Swaps in a minibinder against metallopeptidase ImmA from Lachnospiraceae

Target: MRKNQIKNTVNDLIETYGTRNPYLLASYLDVTIQYGDLGELQGCYMKIWDKKFIYINDRIEDDKLRDTVVAHELAHSIMHNEDYYFFSYGKQFQSNKTEIEAHTFAAELLIPDETIIEHPGYTLDQLSSLTGYAERLVSFKRL

Starting binder: MSRSERIAKQIDKEAKSIARLIVKKAAKVIDDEEEKEEELEKFEKMLYKKLKKVFKEQYEDDEDN

Structure prediction before any mutation:
């Protein structure tokens, strides 16, 4: 899926449901979020029978990181066909393509275009400090 | 016990724990009936095997660095 197609998917969701909040979007899309100790994983997505689940590591203390993981797993529920995906920052468990797409979806969902437009000349580090999101997530944001 | 054996044991323990946790939480939402118990056990076993492979590959990549 191309980056402009991912942005359009995100914008369609926001328009349909009136929110960027990934927890509310999961609820509207009948995706169940559950929490537990996932060890080294930050999160995972699963389809069990016809029910969709996101699992989030309850060791995550940073709210922005937690939101990022939820948005990342939500992307798998919407755009990807496998019955499960595992996620940990800095490590690749599945195809680079699907993980890049999930990162792109999360960045487009969590970071409005206005944030970038209203801060011209900001570096990735400055945008990361402004938003609370990791530089890596910000780097996937496209205008 | 060697370092390799300790790591393999830790991977096995972690994969089992995570697979069991996932299935237990899913069962509370999915299945109000006992007839799905066998399918959940199959899913737990498959998940455990997948997690073990993922963690083993992750560790092997770290060693190559």
């Amino acid at each position: 899926m191309r980056k402009n197609q991912i942005k359009n998917t995100v914008n369609d969701l926001i328009e349909t449901y009136g929110t960027r909040n990934p927890y509310l979007l999961a609820s509207y899309l009948d995706v169940t979020i559950q929490y537990g100790d996932l060890g080294e994983l930050q999160g995972c997505y699963m389809k069990i029978w016809d029910k969709k689940f996101i699992y989030i590591n309850d060791r995550i203390e940073d709210d922005k990181l937690r939101d990022t993981v939820v948005a990342h797993e939500l992307a798998h529920s919407i755009m990807h066909n496998e019955d499960y995906y595992f996620f940990s920052y800095g490590k690749q468990f599945q195809s680079n393509k699907t993980e890049i797409e999930a990162h792109t979806f999360a960045a487009e969902l969590l970071i409005p275009d206005e944030t970038i437009i209203e801060h011209p000349g900001y570096t990735l580090d400055q945008l990361s400090s402004l938003t609370g999101y990791a530089e890596r997530l910000v780097s996937f944001k496209r205008l | 016990m060697s370092r390799s054996e300790r790591i393999a044991k830790q991977i096995d323990k972690e994969a089992k724990s995570i697979a069991r946790l996932i299935v237990k939480k899913a069962a509370k939402v999915i299945d109000d009936e006992e007839e799905k118990e066998e399918e959940l056990e199959k899913f737990e076993k498959m998940l455990y095997k997948k997690l073990k492979k993922v963690f083993k590959e992750q560790y092997e990549d770290d060693e190559d660095n």

All structures and effects here come from a prediction model, and real binding may differ.

1. The first mutant has A26W and L40W. Binder A26 rests on target F53, and binder L40 on target W49. It is predicted to bind far worse than the starting design, which remains the baseline. No reliable complex emerges, perhaps because one or both tryptophans cannot fit against these aromatic residues.

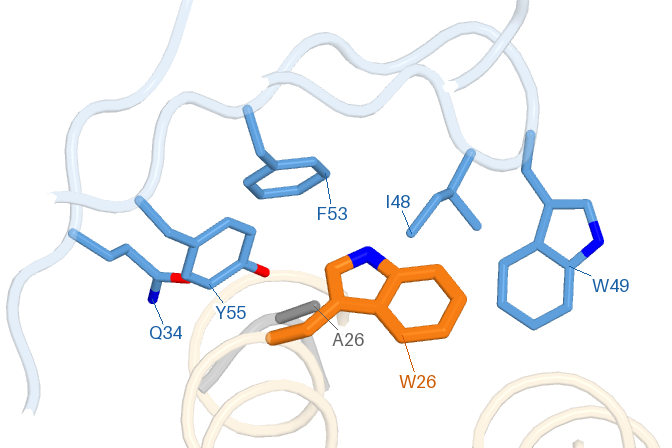
Binder A26W near target W49, F53 and Y55, with the old side chain gray, the new one orange and target residues blue. In every panel, a dashed line is a polar contact in that particular model; the text counts only contacts that most of the models share.

2. Next come K50L and Q58M. K50 packs against and hydrogen-bonds to target Y84, while Q58 touches target K91 and F93. Predicted binding improves, making this the baseline. L50 trades the hydrogen bond for packing on both target Y84 and F86, and M58 adds target E40 to its contacts. Nonpolar side chains probably suit these aromatic surfaces, though either swap could be responsible.

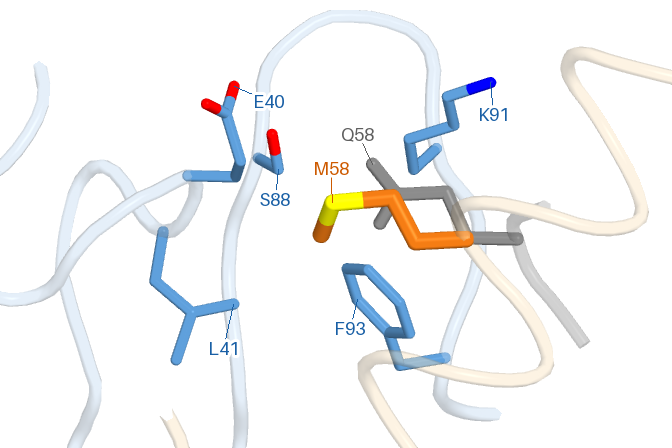
Binder Q58M beside target E40, K91 and F93.

3. I18V and L47P change the residues touching target L38 and M46, respectively. The mutant is predicted to bind far worse. V18 still reaches target L38, but P47 only grazes target M46. Proline is the likelier culprit, since it breaks backbone hydrogen bonding within the binder's second helix.

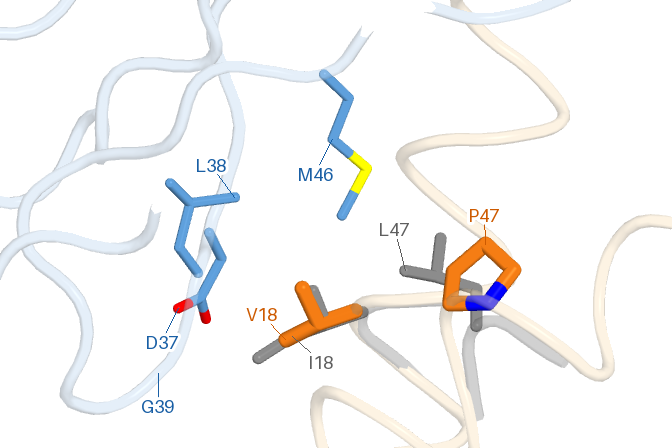
Binder I18V and L47P with target L38 and M46.

4. This mutant combines Q10R, E14M, I18V and D62R. Q10 has no lasting contact, E14 sits near the like-charged target E40, I18 touches target L38, and D62 forms a salt bridge with target K91. It is predicted to bind better and becomes the baseline. R10 and R62 both form salt bridges with target E40, M14 packs on target G39 and E40, and V18 keeps its contact. Replacing repulsion with attraction around that glutamate plausibly helps, but no swap is isolated.

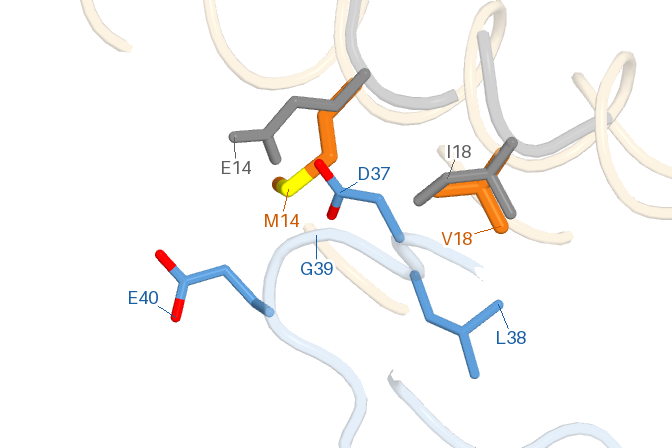
Binder I18V and E14M along target L38, G39 and E40.

5. The swaps are I22A, A26L, L47T and L50H. In the baseline, I22 lies on target M46 and Y55, A26 on target F53, L47 on target M46, and L50 on target Y84 and F86. Binding is predicted to be far worse, with no dependable pose. Stripping nonpolar surface from three positions while enlarging 26 may disrupt the fit.

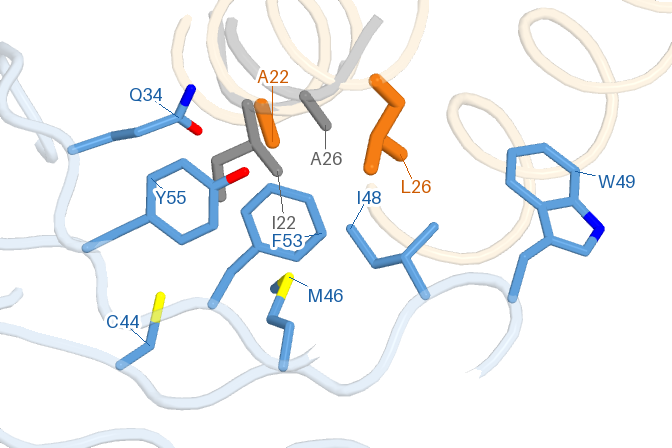
Binder A26L and I22A, overlaid on the baseline pose, near target M46, F53 and Y55.

6. E39K reverses a charge beside target W49, and L47H replaces a leucine touching target M46. The model predicts much worse binding. Both new residues keep those partners, but binder F43 and M46 lose target Y84. A polar ring at 47 may sit poorly against methionine and shift the helix, though the charge reversal could also matter.

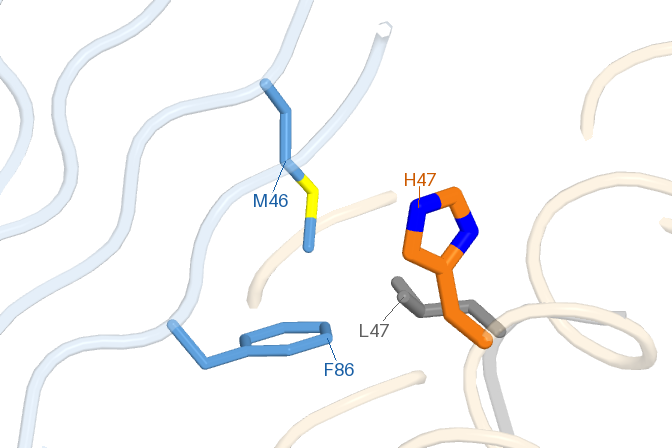
Binder L47H with target M46 and F86.

7. Now take K25D and D61E. K25 packs along target Q34 and Y35, with backbone-mediated hydrogen bonds to both, while D61 touches target F93. This mutant is predicted to bind worse. D25 hydrogen-bonds to target Q34 and Y55 but leaves target Y35, and E61 only brushes target K91. Binder A26 and I30 also lose target F53, suggesting that the new bonds don't compensate for disturbed packing.

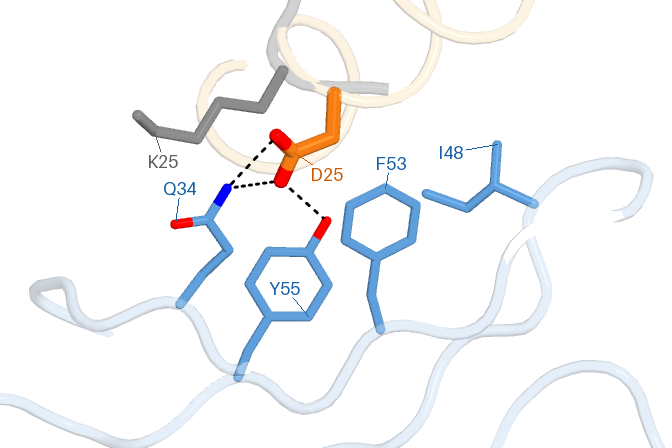
Binder K25D near target Q34, F53 and Y55, with the old binder overlaid on the new pose.

8. I22L is paired with M58S. I22 touches target M46 and Y55, and M58 now lies on target E40 and L41. Predicted binding gets worse. L22 adds target C44 and a backbone hydrogen bond to target Y55, but S58 hardly reaches the target. Lost packing at 58 may contribute, as may binder L21 leaving target D37 and binder V54 leaving target F86.

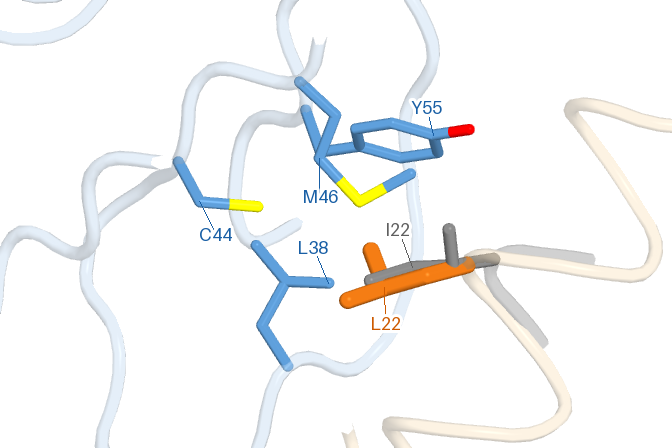
Binder I22L among target C44, M46 and Y55.

9. Here the swaps are K25Q, A26Y, I30Y and L51F. K25 holds target Q34 and Y35, A26 meets target F53, I30 lies on target I48, W49 and F53, and L51 touches target F86. The mutant is predicted to bind far worse. Q25 keeps the hydrogen bonds, Y26 spreads onto target I48 and W49, Y30 shifts toward target K51, and F51 adds target L41 and M46. These gains don't explain the result, but binder M14, L21 and V29 each lose a contact, so the rings may displace the first helix.

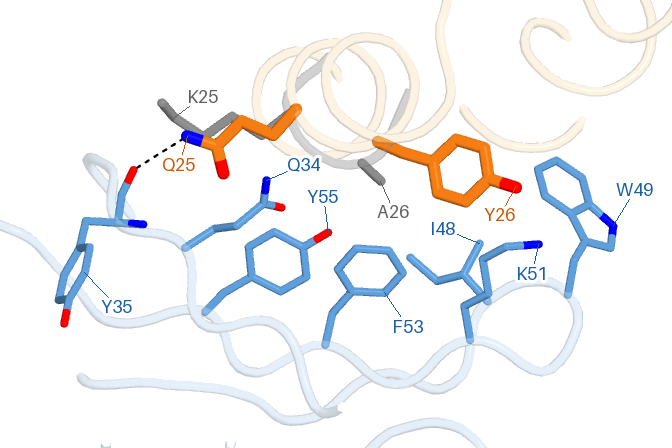
Binder K25Q and A26Y with target Q34, Y35, W49 and F53.

10. I22L returns with K25R, changing the residues on target M46 and Y55 and on target Q34 and Y35. Worse binding is predicted. L22 again gains target C44 and the bond to target Y55, while R25 keeps the hydrogen bonds but packs on target Y55 instead of Y35. Binder L21 and V54 lose the same contacts as in mutant 8, hinting that leucine at 22 subtly reseats the binder.

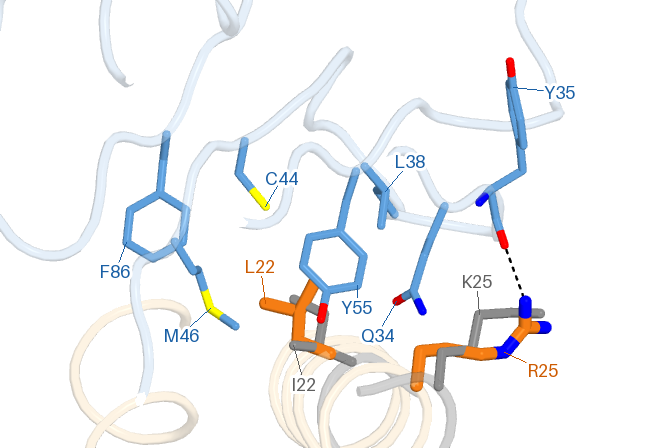
Binder I22L and K25R near target Q34, Y35, M46 and Y55.

11. This mutant carries K25N, A26I, L47I and D61W. The old residues touch target Q34 and Y35, F53, M46 and F93, respectively. It is predicted to bind much worse. N25 keeps only a backbone bond to target Q34, I26 adds target Y55, I47 has no persistent contact, and W61 moves to target Q92. Reduced reach at 25 and altered branching at 47 are plausible causes.

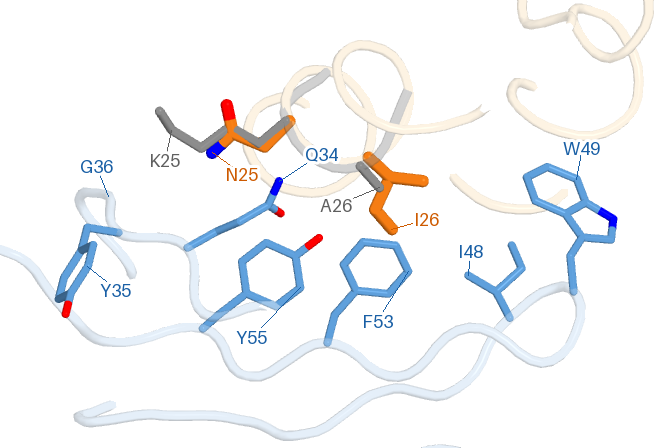
Binder A26I and K25N beside target Q34, Y35, F53 and Y55.

12. A26Q and L51Q replace the residues against target F53 and F86. Predicted binding is far worse, and the model cannot place the binder with confidence. Amides pressed against phenylalanines would probably give up water without finding hydrogen-bond partners.

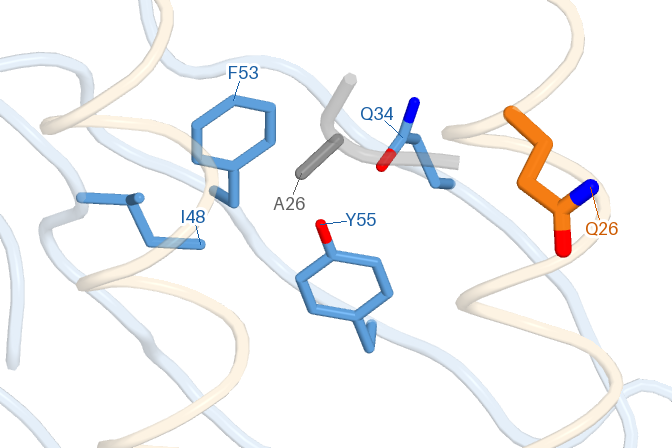
Binder A26Q, overlaid on the baseline pose, near target I48, F53 and Y55.

13. Next are A26V and F43I. A26 touches target F53, and F43 spans target I48 and Y84. The pair is predicted to bind far worse. V26 stays on target F53 while binder I30 loses it, and I43 touches only target W49. Even valine may crowd position 26, and isoleucine seems too short to replace the ring at 43.

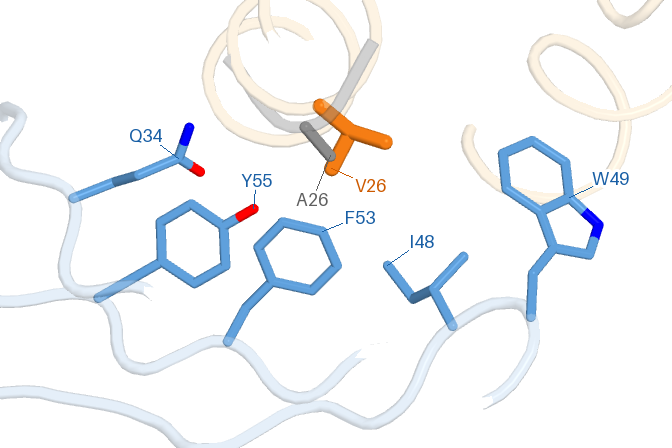
Binder A26V with target W49, F53 and Y55.

14. A26R, L51Y, V54I and Y59I come together. A26 sits on target F53, L51 and V54 share target F86, and Y59 has no regular contact. The prediction is for far worse binding, without a credible pose. Added bulk at the three contacting positions, including a charge at 26, may prevent close packing.

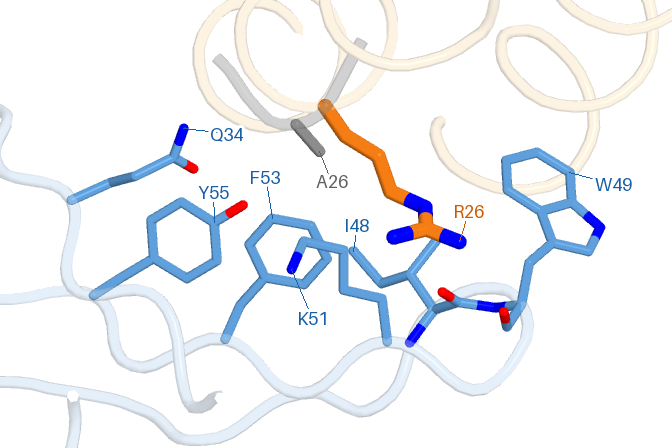
Binder A26R, overlaid on the baseline pose, near target W49, K51 and F53.

15. I22Y changes the contact with target M46 and Y55, and K25L the one with target Q34 and Y35. This mutant is predicted to bind far worse. No trustworthy arrangement appears; tyrosine may be too large at 22, and leucine's side chain cannot hydrogen-bond to the target's strand.

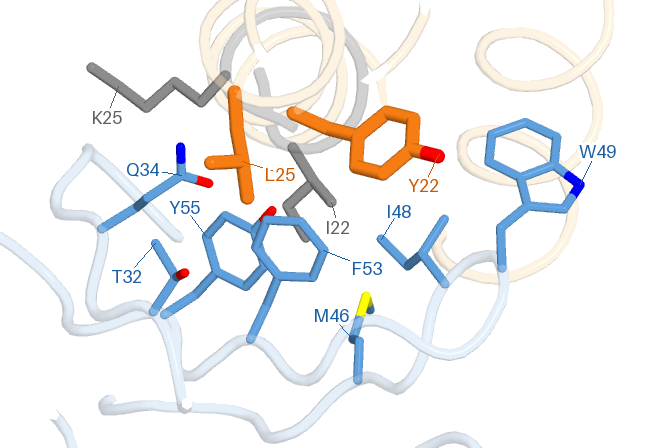
Binder K25L and I22Y, overlaid on the baseline pose, with target Q34, M46 and Y55.

16. The swaps are V18Q and L21P. V18 rests on target L38, and L21 on target G36 and D37. Binding is predicted to be much worse, with no convincing complex. Proline probably distorts the first helix, while glutamine puts a polar group against leucine.

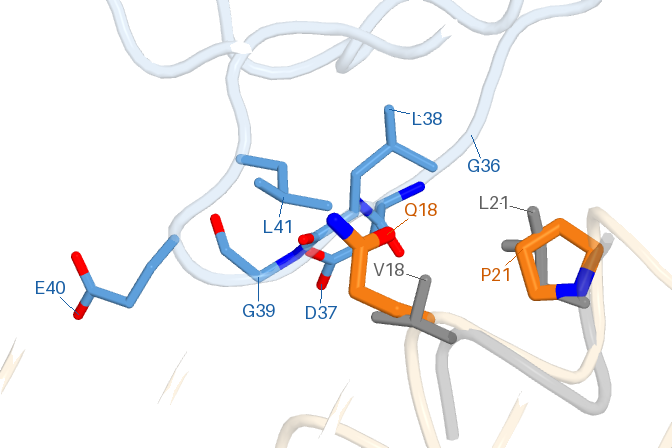
Binder V18Q and L21P, overlaid on the baseline pose, along target G36, D37 and L38.

The best design is mutant 4, carrying Q10R, E14M, I18V, K50L, Q58M and D62R. It has a confidently modelled interface and is predicted to bind better than the start.

Final binder: MSRSERIAKRIDKMAKSVARLIVKKAAKVIDDEEEKEEELEKFEKMLYKLLKKVFKEMYEDREDN

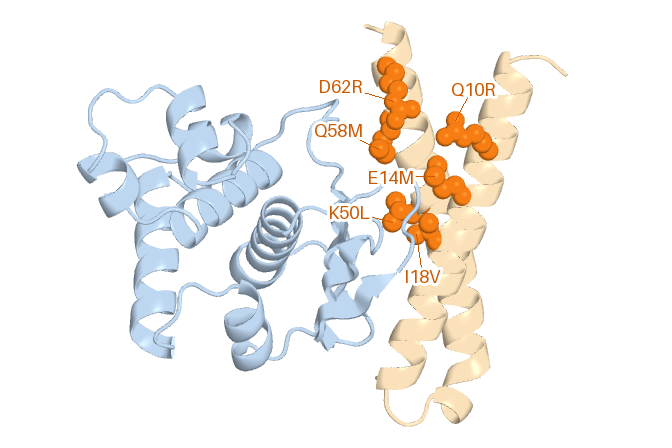
The final complex, with the target pale blue, the binder pale orange and side chains changed from the start as orange spheres.

The predictions favor a mostly nonpolar face, although swaps always came in groups, so single-position preferences are inferences. On the binder's first helix and the following loop, keep V18 on target L38, L21 on target G36 and D37, I22 on target M46 and Y55, and A26, V29 and I30 around target F53. Lysine at 25 suits the strand at target Q34 and Y35. On the second helix, keep L40 on target W49, F43 across target I48 and Y84, L47 on target M46, and L50, L51 and V54 around target F86. Target E40 appears to want arginines at binder 10 and 62, with methionines at 14 and 58 packing alongside.

The predictions argue against anything larger than alanine at 26, replacing K25 or L47, bigger rings or polar groups in the nonpolar contacts, an acid at 14, and proline within either helix.